A glutamate on a strand of peptide methionine sulfoxide reductase stood out in this target's binding site, an acidic residue followed directly by a phenylalanine and a leucine. The binder was a nanobody, numbered here sequentially rather than by an antibody scheme.

Target sequence: MLHYLNKIKEGFSEGVYENKKYGITKTTFNQGKSIKLYAKELGGNNFISLNYYITKENEFLKPCEMPTQKVITFLQDVQLNEASSS

Starting nanobody: QVQLQESGGGLVQAGGSLRLSCAASGYTDGLQAMAWYRQAPGKEREFVAAIGILGGTKYADSVKGRFTISRDNAKNTVYLQMNSLKPEDTAVYYCAADRSGSFRNMDYWGQGTQVTVSS

Predicted structure:
Amino acid sequence: MLHYLNKIKEGFSEGVYENKKYGITKTTFNQGKSIKLYAKELGGNNFISLNYYITKENEFLKPCEMPTQKVITFLQDVQLNEASSS
Amino acid sequence: QVQLQESGGGLVQAGGSLRLSCAASGYTDGLQAMAWYRQAPGKEREFVAAIGILGGTKYADSVKGRFTISRDNAKNTVYLQMNSLKPEDTAVYYCAADRSGSFRNMDYWGQGTQVTVSS
Repeated sequence: MLHYLNKIKEGFSEGVYENKKYGITKTTFNQGKSIKLYAKELGGNNFISLNYYITKENEFLKPCEMPTQKVITFLQDVQLNEASSS
Repeated sequence: QVQLQESGGGLVQAGGSLRLSCAASGYTDGLQAMAWYRQAPGKEREFVAAIGILGGTKYADSVKGRFTISRDNAKNTVYLQMNSLKPEDTAVYYCAADRSGSFRNMDYWGQGTQVTVSS
């Protein structure tokens, strides 16, 4: 199943959201059925944290103590850096 | 406490296109997937397409390549672009949404919009 998290590579990457840089870590478990994502504003205090569960019969986004829309908007709008050096 | 309102149905010739819209209102926080189902006279309601809260899509085999589901989370609205319509696509199209995360049982349903495809 294709979803917003598919554009983000496993492990660490960088992106830009609202003209600010973020370090993004995506960790996938259980053969792709569980995904944890954490994104931290580089040089700032904002962050995004979520768990995402997907199976044949279920799909559930669980933000970690933040509004659902905050997480969705970040995932929709973040522009990932192809030239990002790790 | 969620209302779903479909629009965009109508009469179209075979080979034509229609775009359906479904707007969710009320307590929409926490909605997960949204989907389209359809029911033709004398038939059981069948799945057409679904889109998850993170944009993942699923389609029935009968509509793959012809229908495209999309979602505007800010407007709590889901769309179904229907191209290359066939008389077999004639049905009442229902919008559905879930909060539980289960694809098996949708929690909320709209009243439906009629799509009629003439030969």

Nothing was measured: the structures were predicted, and every statement about binding was inferred from them.

At the start, that glutamate, target Glu59, shared a backbone hydrogen bond with binder Gly101 in CDR3, the third binding loop. In CDR2, Ile53 and Leu54 lay against a hydrophobic patch around target Leu61, and in CDR1, Gln32 rested on target Phe60. Each mutant was made from the incumbent, the best nanobody so far, and compared with it.

## Mutant 1: positions 29, 32 and 103

Changing aspartate 29 to tyrosine, glutamine 32 to methionine and phenylalanine 103 to histidine was predicted to diminish binding sharply. Asp29 had grazed target Thr68, Gln32 had hydrogen-bonded to the backbone of target Leu61, and Phe103 had covered target Met1 and Glu57 through Glu59. Methionine lacks glutamine's amide, which may have mattered, but the mutant could not be placed reliably, so its contacts were unknown.

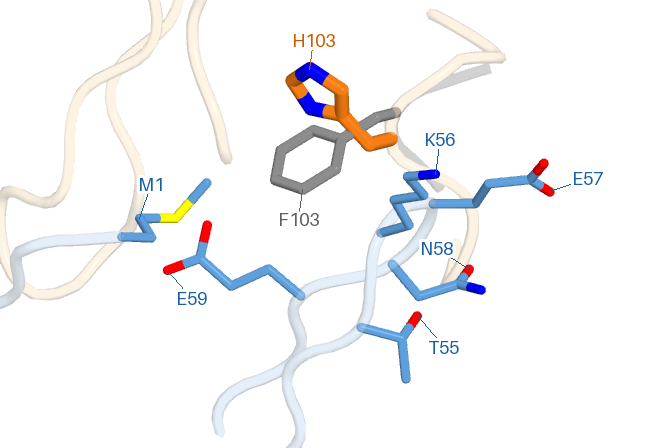
Phenylalanine 103 (gray) to histidine (orange), overlaid on the incumbent's pose, with target Met1 and Thr55 through Glu59 in blue. Each close-up shows one of several predicted models, with close polar atoms joined by dashes; the description keeps to bonds found in a majority of the models.

## Mutant 2: position 56

The replacement of glycine 56 to serine was predicted to boost binding, and this mutant became the incumbent. The CDR2 residue kept its backbone bond to target Leu2 and added backbone and side-chain hydrogen bonds to target Glu59. A small hydroxyl is a good partner for a carboxylate, which plausibly explained the gain. Binder Lys58 also acquired a salt bridge to target Glu57.

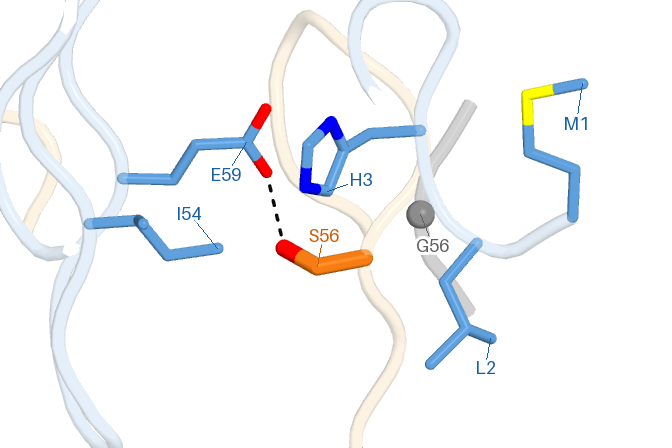
Glycine 56 to serine, with target Leu2 and Glu59.

## Mutant 3: position 99

Arginine 99 to phenylalanine, in CDR3, greatly diminished predicted binding. Arg99 had only brushed target Phe60, and the mutant had no dependable pose, so the contacts did not explain the loss.

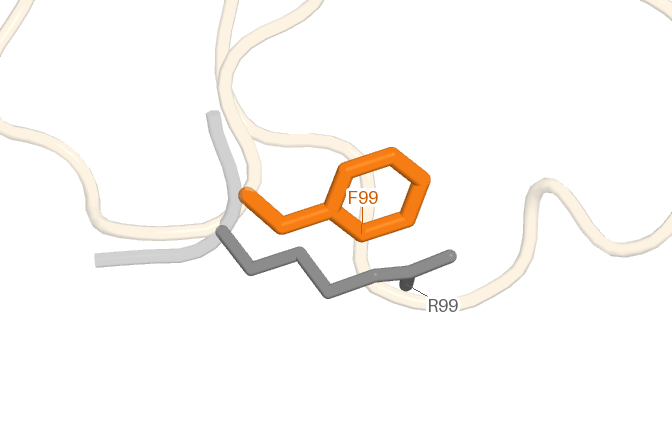
Arginine 99 to phenylalanine, with no target residue near enough to draw.

## Mutant 4: positions 98 and 99

Pairing aspartate 98 to asparagine with arginine 99 to phenylalanine was predicted to boost binding, and both were carried forward. Position 98 had no steady target contact before or after, and Phe99 merely brushed target Phe60. Elsewhere, binder Gly30 gained a backbone hydrogen bond to target Thr68.

Only Asn98 separated this mutant from the previous one. Removing neighboring opposite charges together may have preserved the loop's shape, though Asn98 was never tried with Arg99.

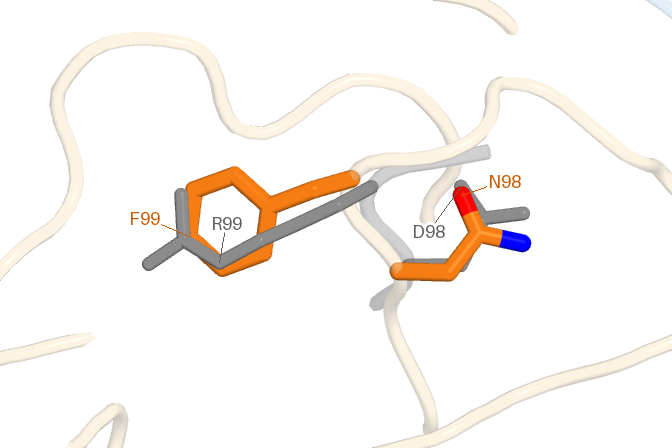
Aspartate 98 to asparagine and arginine 99 to phenylalanine, with no target residue in range.

## Mutant 5: positions 55 and 101

Predicted binding diminished steeply with glycine 55 to arginine and glycine 101 to tyrosine. Gly55 had lightly touched target Met1 and Glu59, while Gly101 had bonded to the latter's backbone. No credible pose emerged, perhaps because such close approaches left little room for large side chains.

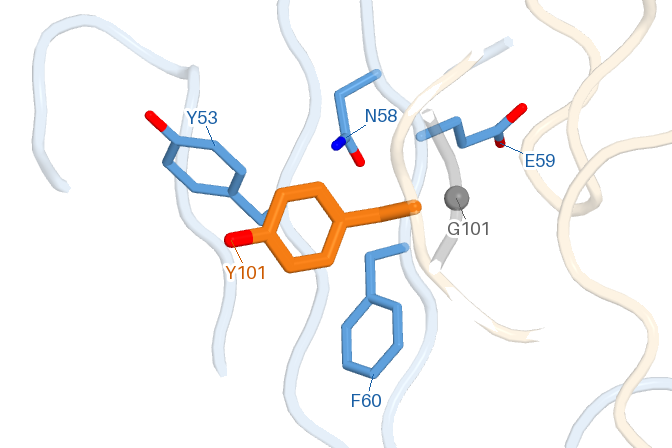
Glycine 101 to tyrosine, overlaid on the incumbent's pose near target Asn58, Glu59 and Phe60.

## Mutant 6: positions 54 and 102

Leucine 54 to asparagine, together with serine 102 to glycine, was predicted to diminish binding severely. Leu54 had nestled among target Tyr4, Leu5, Tyr52, Leu61 and Leu75, whereas Ser102 had only skimmed target Glu57 and Asn58. The new pose was uncertain. A polar amide probably suited the hydrophobic patch poorly, although glycine could also have loosened CDR3.

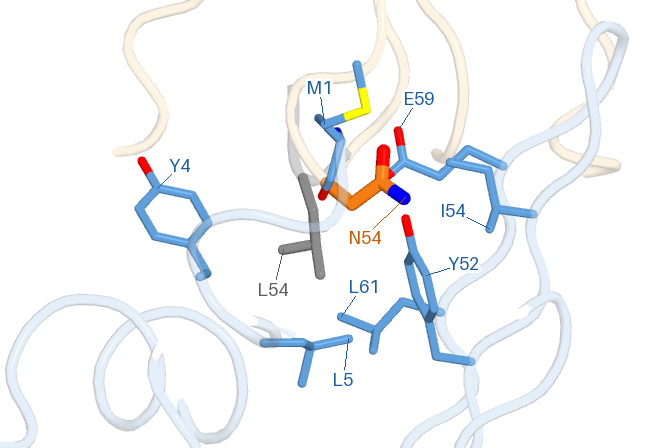
Leucine 54 to asparagine, overlaid on the incumbent's pose among target Tyr4, Leu5, Tyr52 and Leu61.

## Mutant 7: positions 52, 55 and 99

Combining glycine 52 to asparagine, glycine 55 to tyrosine and phenylalanine 99 to valine strongly diminished modelled binding. Both glycines had grazed target Glu59, and Phe99 had grazed target Phe60. Such faint contacts explained little, and no trustworthy pose was found. CDR2 may have needed backbone angles that glycine adopts easily.

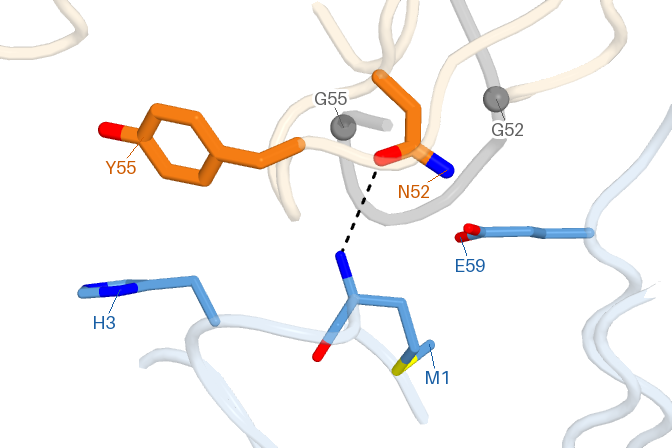
Glycine 52 to asparagine and glycine 55 to tyrosine, with target Met1, His3 and Glu59.

## Mutant 8: position 29

On its own, aspartate 29 to leucine was predicted to diminish binding greatly. In the incumbent, Asp29 had hydrogen-bonded to the backbone of target Thr68, but leucine made no lasting contact. Binder Gly30 also lost its bond to target Thr68, and binder Ile53 its packing against target Glu59. The carboxylate probably anchored CDR1 to this helix, a job a hydrocarbon side chain could not do.

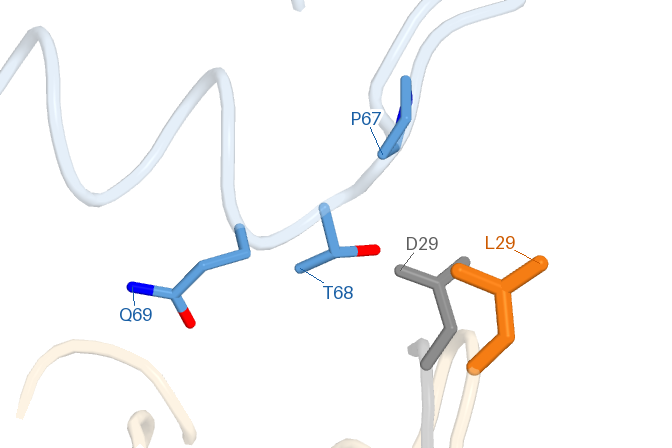
Aspartate 29 to leucine, beside target Pro67, Thr68 and Gln69.

## Mutant 9: positions 54, 101 and 104

With leucine 54 to tyrosine, glycine 101 to arginine and arginine 104 to tyrosine, computed binding diminished drastically. Arg104 had formed a salt bridge with target Glu57, which neutral tyrosine cannot reproduce. The other replacements added bulk at the hydrophobic patch and beside target Glu59. Without a reliable pose, none could be singled out.

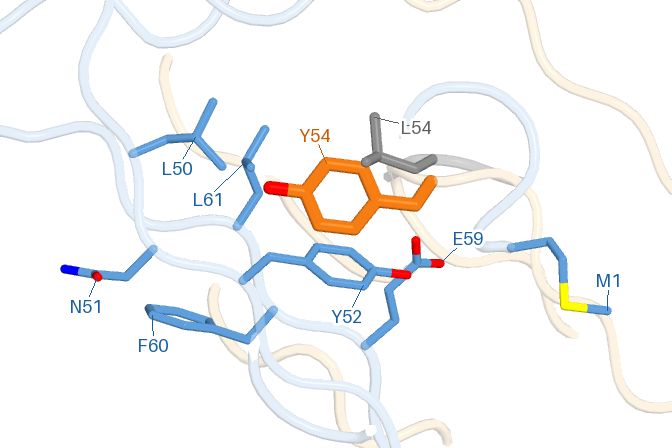
Leucine 54 to tyrosine, overlaid on the incumbent's pose near target Tyr52 and Leu61.

## Mutant 10: position 103

Phenylalanine 103 to leucine left predicted binding essentially unchanged, so the incumbent stayed. Leucine kept the backbone bond and packing with target Glu57 but gave up contact with target Glu59. The aromatic ring therefore seemed dispensable.

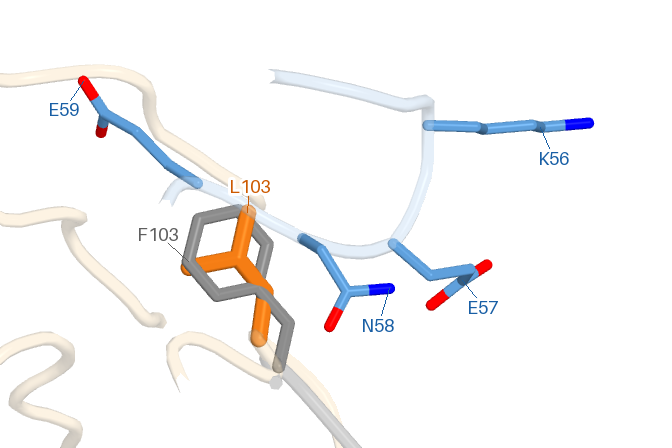
Phenylalanine 103 to leucine, beside target Lys56 through Glu59.

## Mutant 11: positions 30, 56 and 101

Changing glycine 30 to phenylalanine, serine 56 to tyrosine and glycine 101 to asparagine was predicted to diminish binding heavily. All three small residues had made hydrogen bonds, Gly30 to target Thr68 and the others to target Glu59. Larger side chains may have pushed these partners apart, but the mutant's placement was unresolved.

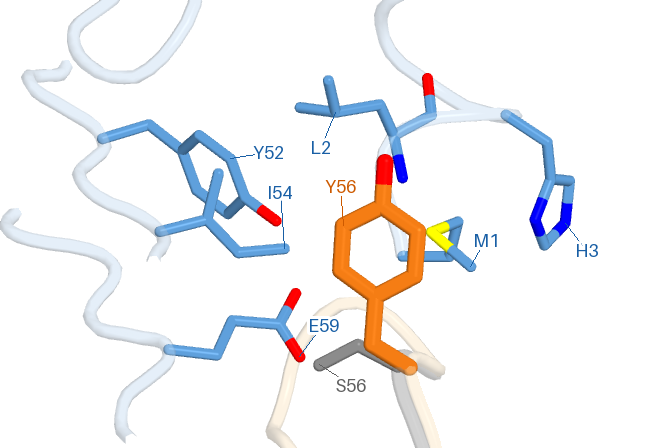
Serine 56 to tyrosine, overlaid on the incumbent's pose near target Met1, Leu2 and Glu59.

## Mutant 12: positions 32 and 54

Glutamine 32 to tryptophan plus leucine 54 to phenylalanine left expected binding much diminished. Gln32 had bonded to the backbone of target Leu61, and Leu54 had packed against the same residue. No convincing pose remained. Since phenylalanine is also hydrophobic, any penalty at position 54 would probably have come from shape.

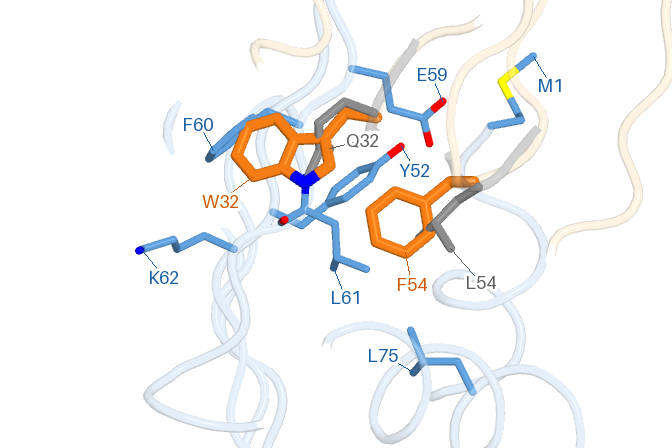
Glutamine 32 to tryptophan and leucine 54 to phenylalanine, overlaid on the incumbent's pose near target Tyr52, Phe60 and Leu61.

## Mutant 13: positions 30 and 32

Two CDR1 replacements, glycine 30 to arginine and glutamine 32 to histidine, were predicted to diminish binding sharply. The original residues had hydrogen-bonded to target Thr68 and Leu61, respectively, and the new contacts could not be determined. Arginine may have crowded the helix, or histidine's ring may have lacked glutamine's flexible reach.

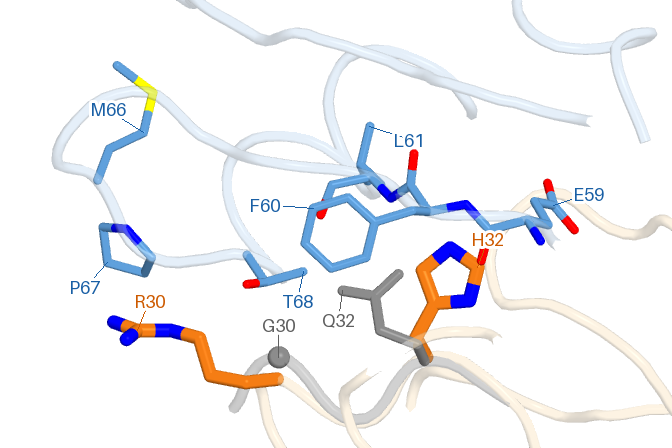
Glycine 30 to arginine and glutamine 32 to histidine, overlaid on the incumbent's pose near target Phe60, Leu61 and Thr68.

## Mutant 14: positions 30, 53 and 101

Glycine 30 to leucine, isoleucine 53 to glutamine and glycine 101 to tyrosine together diminished predicted binding by a wide margin. Ile53 had lain against target Glu59, Leu61 and Ile72, a largely nonpolar setting for an amide. The loss of two backbone-bonding glycines was an equally plausible cause, and the pose was too uncertain to help.

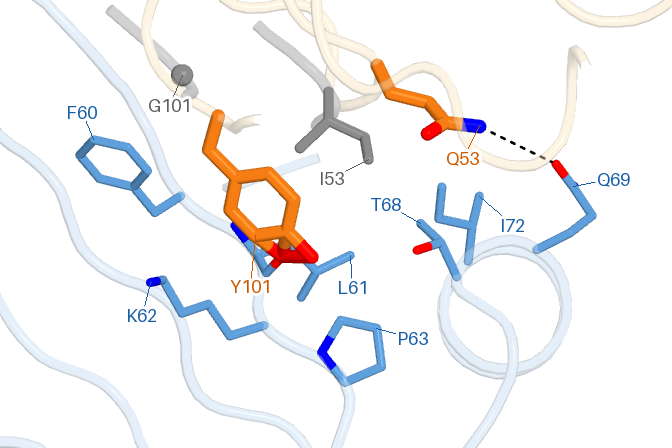
Isoleucine 53 to glutamine and glycine 101 to tyrosine, with target Phe60, Leu61 and Ile72.

## Mutant 15: positions 54 and 56

In CDR2, leucine 54 to tyrosine with serine 56 to threonine was predicted to diminish binding severely, leaving no dependable pose. Threonine retained a hydroxyl like the one that had bonded to target Glu59, but added a methyl branch. Either that branch or tyrosine's larger ring at the hydrophobic patch may have fitted badly.

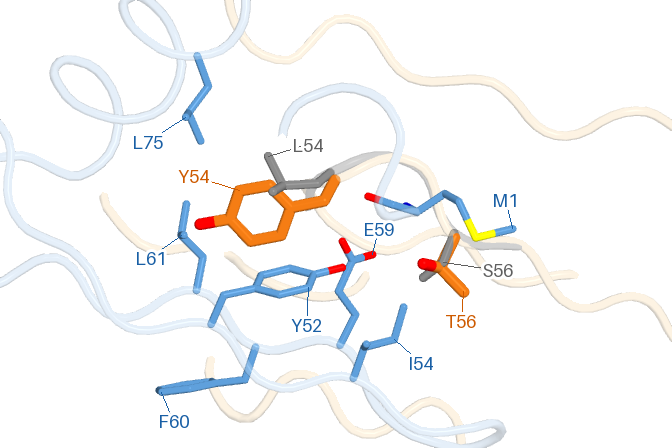
Leucine 54 to tyrosine and serine 56 to threonine, overlaid on the incumbent's pose near target Tyr52, Glu59 and Leu61.

## Mutant 16: positions 56 and 102

After serine 56 to glutamine and serine 102 to tyrosine, modelled binding was greatly diminished. Ser56 had touched target Met1 and bonded to target Glu59, while Ser102 had contributed little contact. Glutamine may have been too long to keep serine's geometry, although no reliable pose confirmed this or cleared the tyrosine.

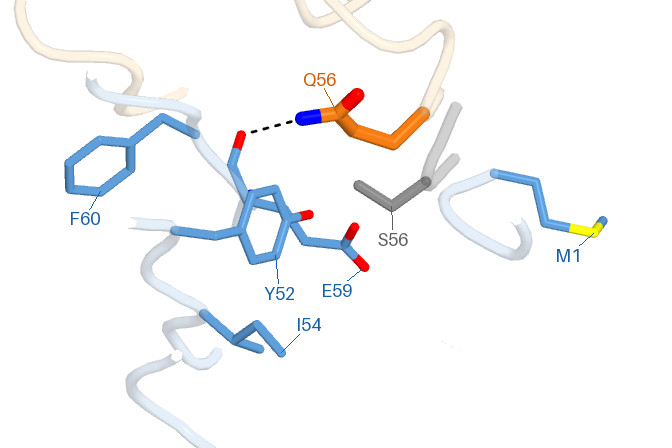
Serine 56 to glutamine, with target Met1, Ile54 and Glu59.

## Mutant 17: positions 32 and 101

Glutamine 32 to leucine and glycine 101 to glutamate were jointly predicted to diminish binding steeply. Leucine's side chain could not supply the hydrogen bond to target Leu61, and glutamate would bring negative charge toward target Glu59. Both explanations were tentative, since the mutant could not be confidently positioned.

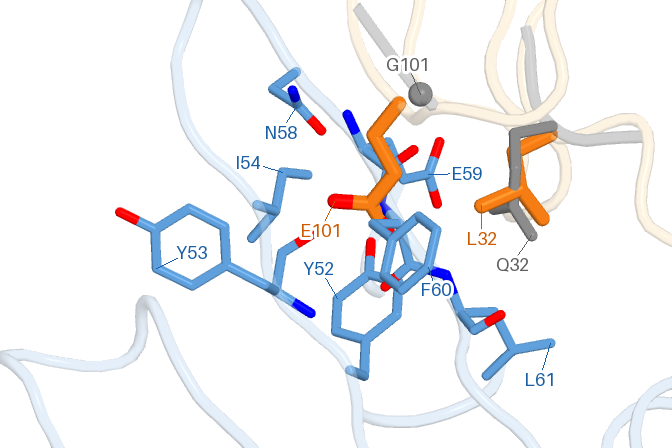
Glutamine 32 to leucine and glycine 101 to glutamate, overlaid on the incumbent's pose near target Glu59, Phe60 and Leu61.

## Mutant 18: positions 58, 103 and 105

Combining lysine 58 to leucine, phenylalanine 103 to leucine and asparagine 105 to arginine was predicted to boost binding, and all three were kept. Leu58 traded a salt bridge with target Glu57 for packing against it, and Leu103 held its contacts with that glutamate. Position 105 had no steady partner either way. Binder Ser56 gained packing on target Glu59, while binder Leu54 lost it on target Tyr4.

Leu103 alone had been neutral, so the gain probably involved the other replacements. Leu58 may have suited the glutamate's hydrocarbon stem, and Arg105 may have attracted the acidic surface from a distance.

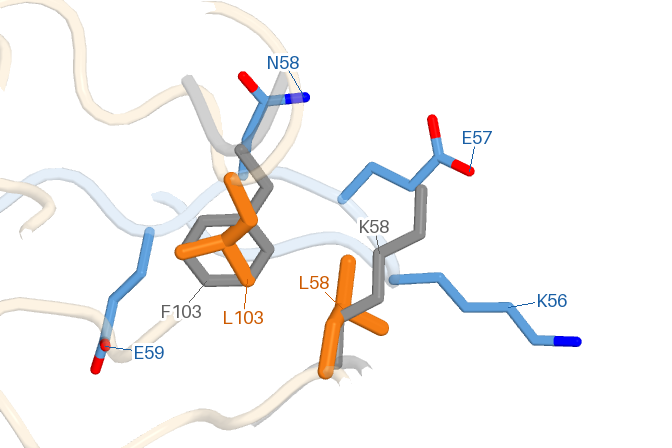
Lysine 58 to leucine and phenylalanine 103 to leucine, beside target Lys56 through Glu59.

## What the target wanted

Mutant 18 was the best design overall, carrying Ser56, Leu58, Asn98, Phe99, Leu103 and Arg105. Its predicted binding was far better than the starting nanobody's, with moderate confidence in the interface.

Final nanobody: QVQLQESGGGLVQAGGSLRLSCAASGYTDGLQAMAWYRQAPGKEREFVAAIGILGSTLYADSVKGRFTISRDNAKNTVYLQMNSLKPEDTAVYYCAANFSGSLRRMDYWGQGTQVTVSS

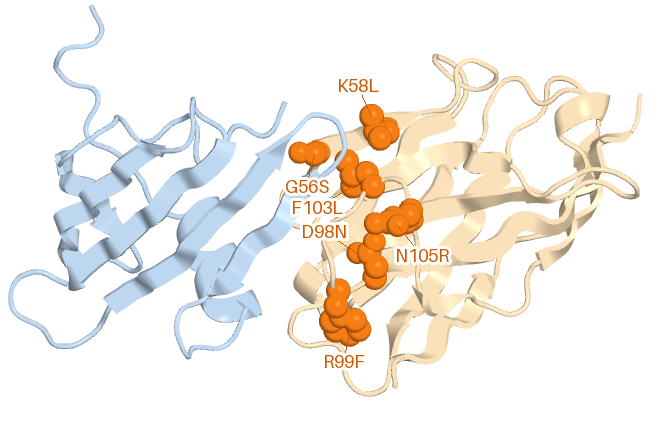
The final complex, with the target pale blue, the binder pale orange and the side chains changed from the start as orange spheres.

The predictions favored a binder that surrounded target Glu59 with hydrogen bonds, from the backbone of positions 53 through 56, a serine hydroxyl at 56 and the backbone of Gly101. They favored aliphatic Ile53 and Leu54 on the patch around target Leu61, and polar Asp29 and Gln32 reaching the target backbone at Thr68 and Leu61. Around target Glu57, the preferred design placed leucines at 58 and 103 and a positive charge at 104.

They disfavored leucine at 29, and phenylalanine at 99 while Asp98 remained. Every mutant that enlarged glycine 30, 52, 55 or 101, went beyond serine at 56, or replaced Gln32, Ile53 or Leu54 also fared far worse. Those replacements always came in groups, so the caution was collective: avoid bulk where the backbones approach closely, and preserve the polar anchors and the fit of the hydrophobic side chains.